The target was an alpha-carbonic anhydrase domain-containing protein from Pseudoalteromonas, possibly represented by a single domain. Its site comprised a helical surface, a strand and nearby loops, and the binder was a nanobody of 122 residues. All structures and binding effects described here were computed, not measured.

Target sequence: MSNDTEHTPNNEAINLVAYINPKAAYYQNCKSAIEEIMEITRQEPGCQRFELYENTTHTQLILIERFARQSAFDLHHRQPYTQAVYRLYQDALTCPPELHFLTEA

Starting nanobody: QVQLQESGGGLVQPGGSLRLSCAASGFTVSEYSLSWVRQAPGEGREWVSRIDPHSGMEYYADSVKGRFTIARDNVKNTLYLLMDSLKSDDTAVYYCARSDGRRRRLSGLAYWGQGTQVTVSS

Backbone model:
């Protein structure tokens, strides 16, 4: 995709992988906080995939996400429960969340 | 043409304050992940702060947390770094940088300004 914009065309699905790197003392807090919002996130209009994984050493959380369009992605990020997870991230992570937006091959 | 131009650096005493500005052209500041990065003499680049589009979430390096504030002005299409309680360790060239549109991470910053010098000394 062009390096002129961060978003996909308005009617195209948004696919991404999010890497979450908690400080060791906060790992279980972050994992639990994400787990608590998974079901309600999956019920959001336009949420098509929202899956949580962790690496084998249990030091990194990985979200695999798909939203039907940009507006569904934006809606997810405005939800109070999503905002609460981001507030936890402020002190809990070694670095900001790393998001990789993908196109289908 | 994507362009970023920093300003507002200068000489300030310890405990002082500065506001850095980053004027953007060729894109809308509210649509991209934007960062401040600094480089002290003889050292590598150090990420300072990031503001994300949509969520509006702000992130800060532990070394500046509570002292620096990232903000954007969508009308002026400008990113700011408000720096309070400055210390000698904050002396560096400060750059604003924009994501490549595909990634939000430190190594994924694609567009950089020329930098503005901040010097904290008596």
């Amino acid at each position: 995709m062009s390096n002129d914009t961060e978003h996909t065309p308005n009617n195209e699905a948004i696919n991404l992988v999010a890497y979450i790197n908690p400080k060791a003392a906060y790992y279980q807090n972050c994992k639990s906080a994400i787990e608590e919002i998974m079901e309600i996130t999956r019920q959001e209009p336009g949420c098509q995939r929202f899956e949580l994984y962790e690496n084998t050493t249990h030091t990194q959380l990985i979200l695999i996400e798909r939203f039907a369009r940009q507006s569904a992605f934006d809606l997810h990020h405005r939800q109070p429960y999503t905002q609460a997870v981001y507030r936890l991230y402020q002190d809990a992570l070694t670095c900001p969340p790393e998001l990789h937006f993908l196109t289908e091959a | 043409q994507v362009q970023l131009q920093e300003s507002g650096g200068g000489l300030v005493q310890p405990g002082g304050s500065l506001r850095l500005s980053c004027a953007a052209s060729g894109f809308t500041v509210s649509e991209y992940s934007l960062s401040w990065v600094r480089q002290a003499p003889g050292e590598g680049r150090e990420w300072v702060s990031r503001i994300d589009p949509h969520s509006g979430m702000e992130y800060y390096a532990d070394s500046v947390k509570g002292r620096f504030t990232i903000a954007r002005d969508n009308v002026k299409n400008t990113l700011y770094l408000l720096m309070d309680s400055l210390k000698s360790d904050d002396t560096a060239v400060y750059y604003c940088a924009r994501s490549d549109g595909r990634r939000r991470r430190l190594s994924g910053l694609a567009y950089w300004g020329q930098g503005t010098q901040v010097t904290v000394s008596s």

Numbering runs sequentially along each chain, without an antibody scheme. Each variant was built on the current lead, the best design up to that point.

## Variant 1: R104→L

In the starting binder, R104 of CDR3 formed a salt bridge with target E6, lay against L99 and F101, and shared a backbone hydrogen bond with L99. Mutation to leucine was predicted to strengthen binding greatly, and this variant became the current lead.

L104 kept the backbone bond and packing with target L99, while binder H54 settled against target F73, H77 and L99. A compact hydrophobic side chain probably suited this nonpolar patch well enough to outweigh the lost salt bridge.

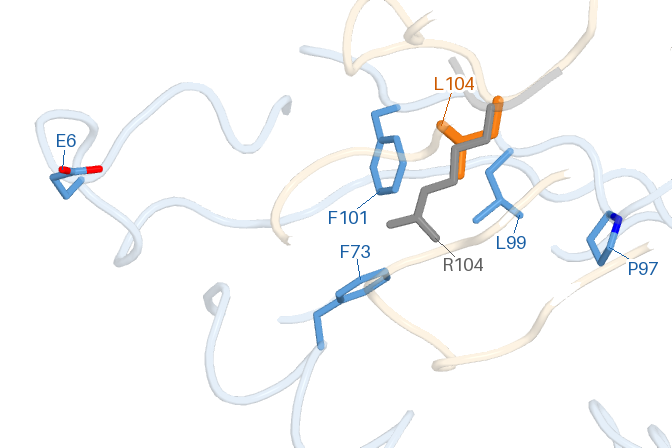
R104→L, with the old side chain gray, the new one orange, and target E6, F73, P97, L99 and F101 blue. Only one of the repeated predictions is pictured each time, with dashes for its possible hydrogen bonds; some don't hold up in repeat predictions, and the text doesn't count them.

## Variant 2: Y59→D and R103→Y

Y59 of CDR2 rested on target Q90, P96 and P97, and R103 of CDR3 on target H100. The double mutant came out far behind in the prediction. It could not be placed reliably on the target. Exchanging a ring for a charge beside two prolines may have been costly, but the two effects were not separated.

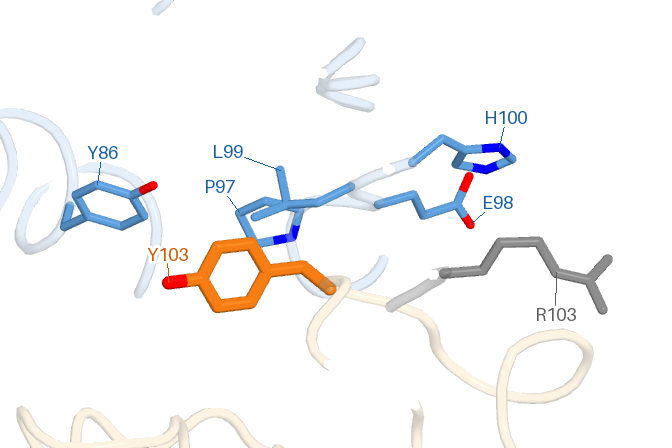
R103→Y, laid onto the lead's pose near target E98, L99 and H100.

## Variant 3: Y59→S

Serine replaced the same tyrosine, which covered target Q90, P96 and P97. This mutation alone was expected to hurt badly, and it left no dependable model of the complex. Aromatic rings stack well against proline, and serine was presumably too small to substitute.

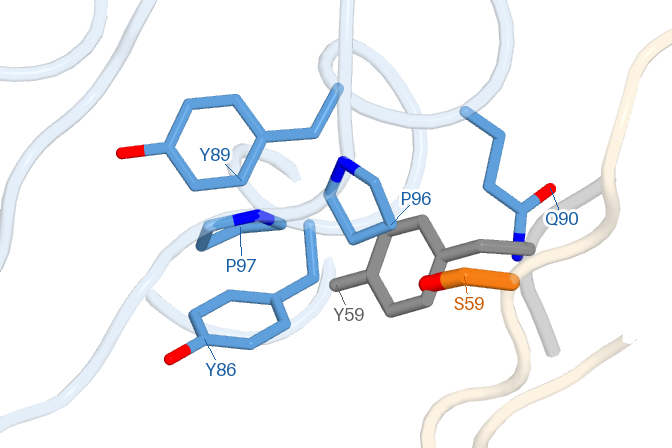
Y59→S beside target Y89, Q90, P96 and P97.

## Variant 4: H54→V and S55→W

In CDR2, H54 touched target F73, H77 and L99, while S55 met target Y86 and made a backbone hydrogen bond to Q83. The variant was predicted to bind far more weakly.

V54 had no stable partner, and W55 took over target F73 and H77. The binder moved, losing CDR3 contacts with target H100 and F101, perhaps to accommodate the bulky indole.

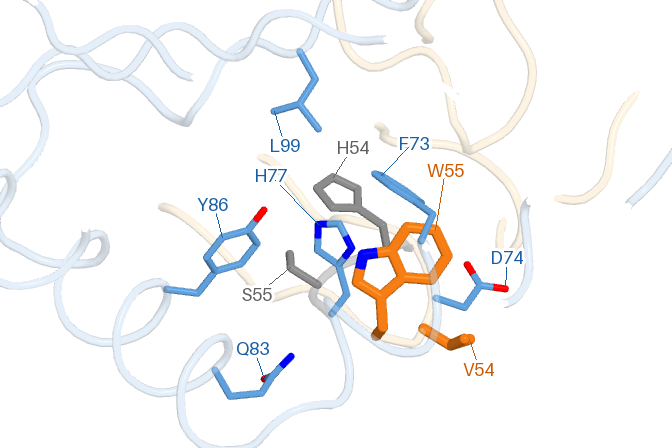
H54→V and S55→W among target F73, H77, Q83, Y86 and L99.

## Variant 5: D100→S and G101→W

D100 of CDR3 had no persistent target contact, and its neighbor G101 only grazed target S2 and F101. Together the mutations were predicted to impair binding.

S100 remained unengaged, W101 merely brushed target F101, and a shift in pose separated binder R103 from target H100. Direct contacts explained little, although the loop's shape may have changed.

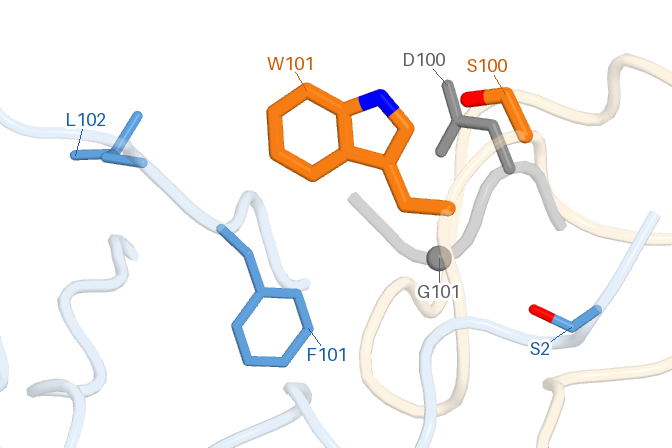
D100→S and G101→W near target S2, F101 and L102.

## Variant 6: L104→W

Binder L104 held target L99 through both packing and a backbone bond. With tryptophan there, the design came out behind in the prediction.

W104 retained both interactions and reached target F101, but the binder shifted. CDR2 gained hydrogen bonds to target D74 and Q90 while losing its bond to Q83 and its packing against L99. The larger ring apparently fitted only by displacing other parts of the interface.

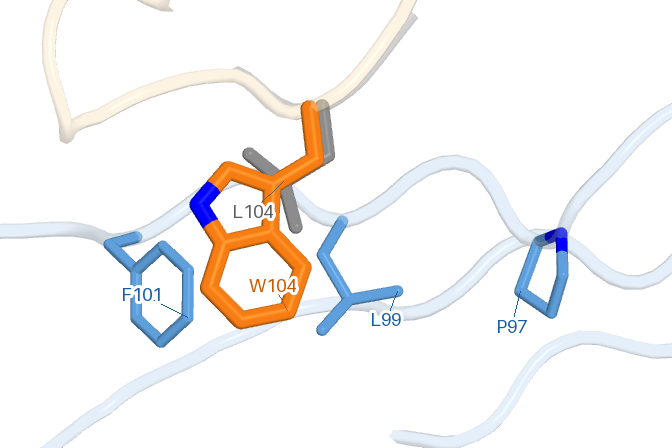
L104→W beside target P97, L99 and F101.

## Variant 7: S55→V and R102→Y

Binder S55 sat against target Q83 and Y86, and R102 of CDR3 paired its backbone with that of target F101. Changing both was predicted to weaken binding sharply. No trustworthy pose emerged, so crowding of the helix by the branched valine was only a possible explanation.

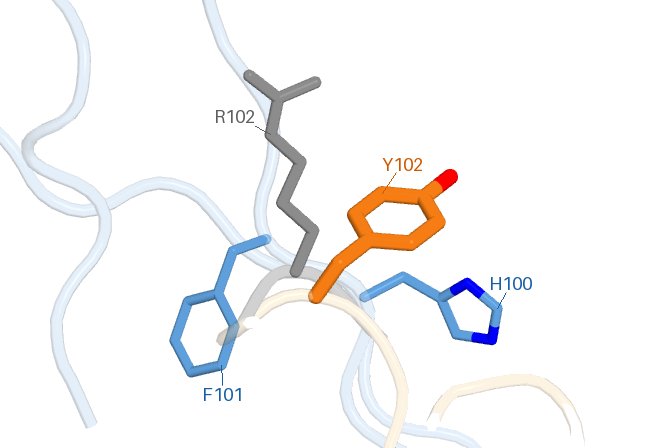
R102→Y next to target H100 and F101.

## Variant 8: E58→D and L104→G

E58 of CDR2 lightly touched target Q90, while binder L104 lay on target L99. This pair of mutations was expected to hurt.

D58 made a backbone hydrogen bond to target Q90, but G104 scarcely reached L99. The repositioned binder picked up target Y89 and Q70 and let go of E98, H100 and F101, suggesting that the leucine had helped hold CDR3 along the strand.

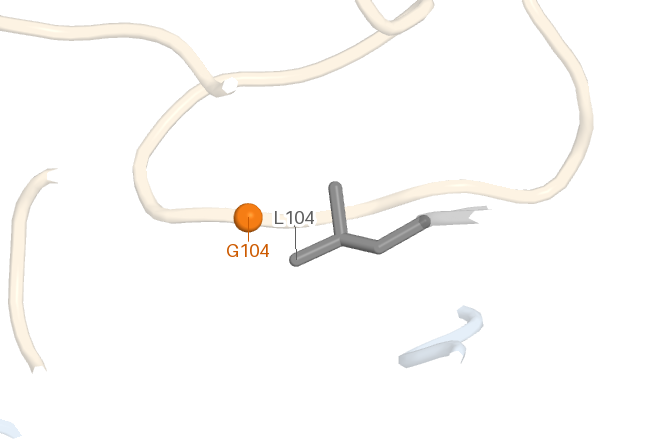
L104→G, with the old binder laid onto the new pose and no target residue near enough to draw.

## Variant 9: E58→D and L104→R

The same mutation beside target Q90 was combined with a return to arginine at binder position 104, where leucine contacted target L99. The prediction put this variant far behind the current lead.

D58 again bonded to target Q90, but in the altered pose R104 only skimmed F101 and lacked the backbone bond to L99. This was consistent with a preference for an aliphatic residue, although D58 may have contributed.

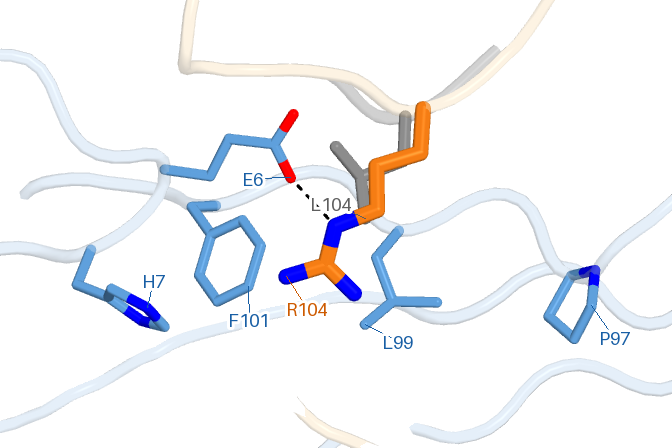
L104→R among target E6, H7, P97, L99 and F101.

## Variant 10: S55→G and G101→P

Binder S55 contacted target Q83 and Y86, whereas G101 had only glancing contact with target S2 and F101. The mutations were predicted to impair binding severely, and no reliable pose was available to explain why. Glycine loosens a backbone and proline restricts it, so either loop could have been disturbed.

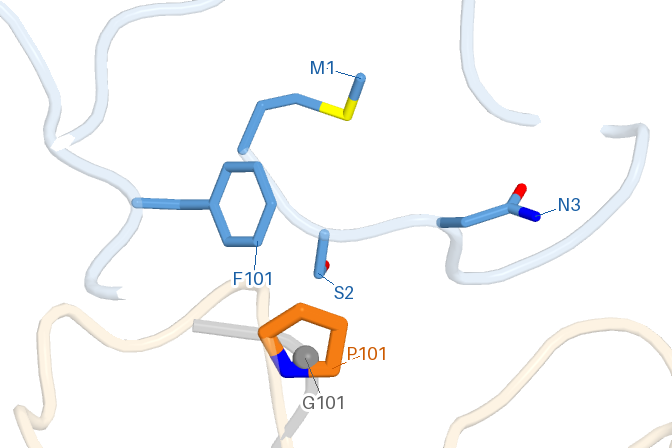
G101→P, laid onto the lead's pose near target M1, S2, N3 and F101.

## Variant 11: P53→A and R105→Y

P53 of CDR2 had no lasting target contact, while R105 of CDR3 leaned on target E98 and H100. The pair was predicted to improve binding, and both mutations joined L104 in the current lead.

A53 brushed target E6, and Y105 kept the contact with E98. Elsewhere, binder S33 and E58 gained hydrogen bonds to target E6 and Q90, respectively, and binder Y59 reached target Y89. These scattered gains suggested a subtle resettling of the loops, attributable to neither mutation alone.

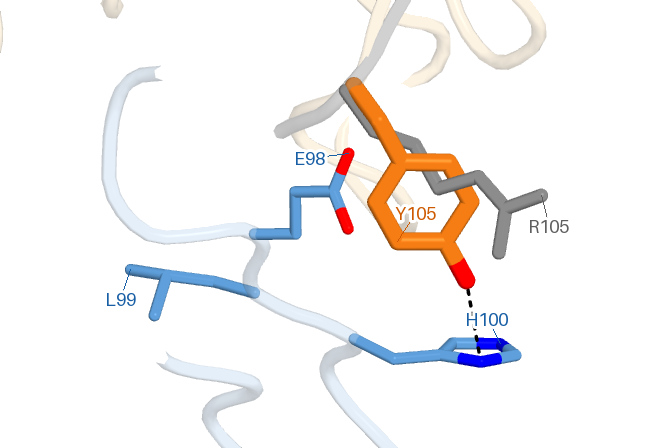
R105→Y beside target E98, L99 and H100.

## Variant 12: L104→I and Y105→S

Binder L104 now touched target E6, L99 and F101, and Y105 rested on target E98. With isoleucine and serine, the nanobody was predicted to bind more tightly and became the current lead.

Both new residues preserved those contacts, including the backbone bond to target L99, and binder Y32 gained packing against target E6. Isoleucine's preference for extended backbones may have helped, but such similar contacts did not reveal the cause.

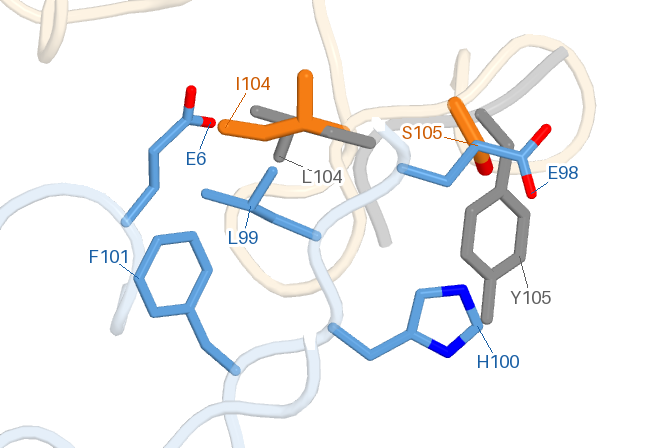
L104→I and Y105→S with target E6, E98, L99, H100 and F101.

## Variant 13: Y32→T and S55→R

Y32 of CDR1 hydrogen-bonded to target D4 and lay against D4 and E6, while binder S55 adjoined target Q83 and Y86. Replacing both was expected to hurt greatly.

Neither new residue found a steady partner. The pose changed, pulling binder H54 off target F73 and H77 and ending the packing of binder R50 against target P96. Threonine may have been too short, arginine too long, or both.

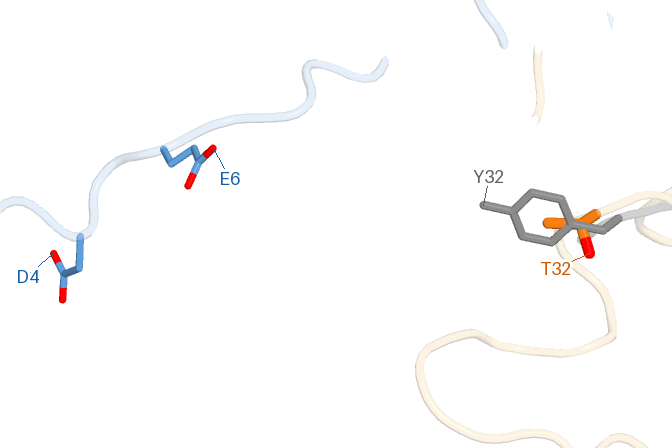
Y32→T near target D4 and E6.

## Variant 14: H54→Y and I104→G

Binder H54 contacted target F73, H77 and L99, and binder I104 spanned target E6, L99 and F101. This variant was predicted to bind much more weakly.

Y54 kept the histidine's partners, but G104 hardly touched target L99 and the binder moved. The missing aliphatic side chain was the likelier cause.

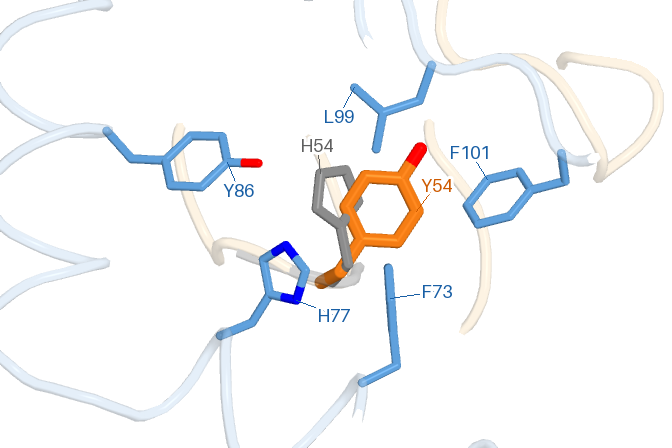
H54→Y among target F73, H77, Y86, L99 and F101.

## Variant 15: H54→Y and E58→P

Tyrosine again replaced the histidine facing target F73, H77 and L99, while proline replaced binder E58, whose backbone bonded to target Q90. Predicted binding was essentially unchanged, and the current lead was retained.

Y54 added target Y86 and P58 preserved the backbone bond, but binder M57 lost target Q83 and R87, and Y59 lost target Y89. Gains and losses may have cancelled. The tolerance of Y54 also pointed to glycine as the liability in variant 14.

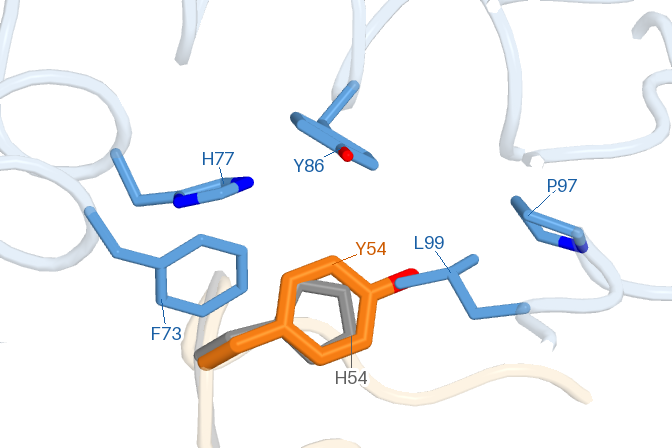
H54→Y among target F73, H77, Y86, P97 and L99.

## Variant 16: R102→Y

Binder R102, paired through its backbone with target F101, was mutated alone. The variant came out about level in the prediction and was not carried forward.

Y102 kept that bond and added packing and a hydrogen bond with target H7. The backbone apparently mattered more than the side chain here. This implicated S55→V in variant 7, although that variant came from an earlier lead.

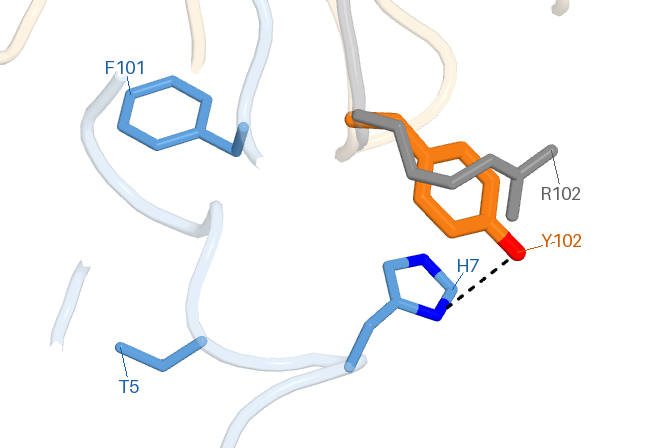
R102→Y beside target T5, H7 and F101.

## Variant 17: Y59→T and R103→K

Binder Y59 covered target Y89, Q90, P96 and P97, and R103 lay along target H100. The two mutations were predicted to weaken binding greatly.

K103 still met target H100, but T59 reached only P96, and binder M57 lost target Q83. As in variant 3, removal of the aromatic ring was the probable cause.

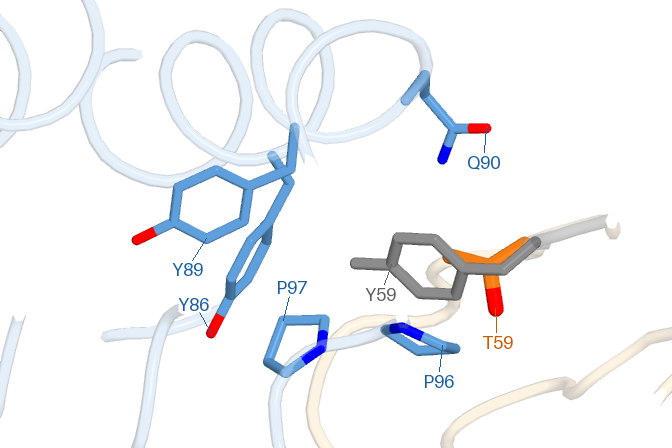
Y59→T beside target Y89, Q90, P96 and P97.

## The final design

Variant 12 was the best overall and was predicted to bind far more tightly than the start, from which it differed by P53→A, R104→I and R105→S.

Final sequence: QVQLQESGGGLVQPGGSLRLSCAASGFTVSEYSLSWVRQAPGEGREWVSRIDAHSGMEYYADSVKGRFTIARDNVKNTLYLLMDSLKSDDTAVYYCARSDGRRISLSGLAYWGQGTQVTVSS

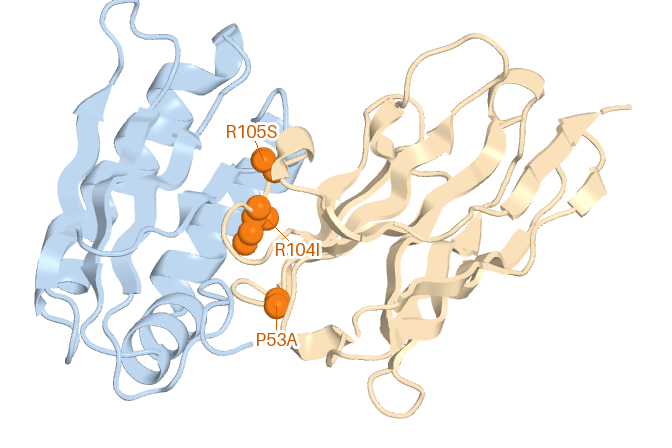
The final complex, with the target pale blue, the binder pale orange and the side chains changed from the start as orange spheres.

The predictions favored a binder whose CDR3 backbone paired with target L99 and F101, supported by a medium-sized aliphatic residue, leucine or isoleucine, at position 104. In CDR2, they favored tyrosine at 59 over target P96 and P97, histidine or tyrosine at 54 against F73 and H77, and serine at 55 beside Q83 and Y86. Around this core, binder Y32 engaged target D4 and E6, binder M57 lay along the helix, and framework D62 and K65 formed salt bridges with target K23 and D91.

Binder positions 58, 102 and 105 appeared more permissive, and A53 and S105 were favored only as members of pairs. The changes to avoid were arginine, tryptophan or glycine at 104 and small polar residues at 59. Every variant that replaced binder Y32, S55 or G101 also fell behind in the prediction, although each carried a second mutation.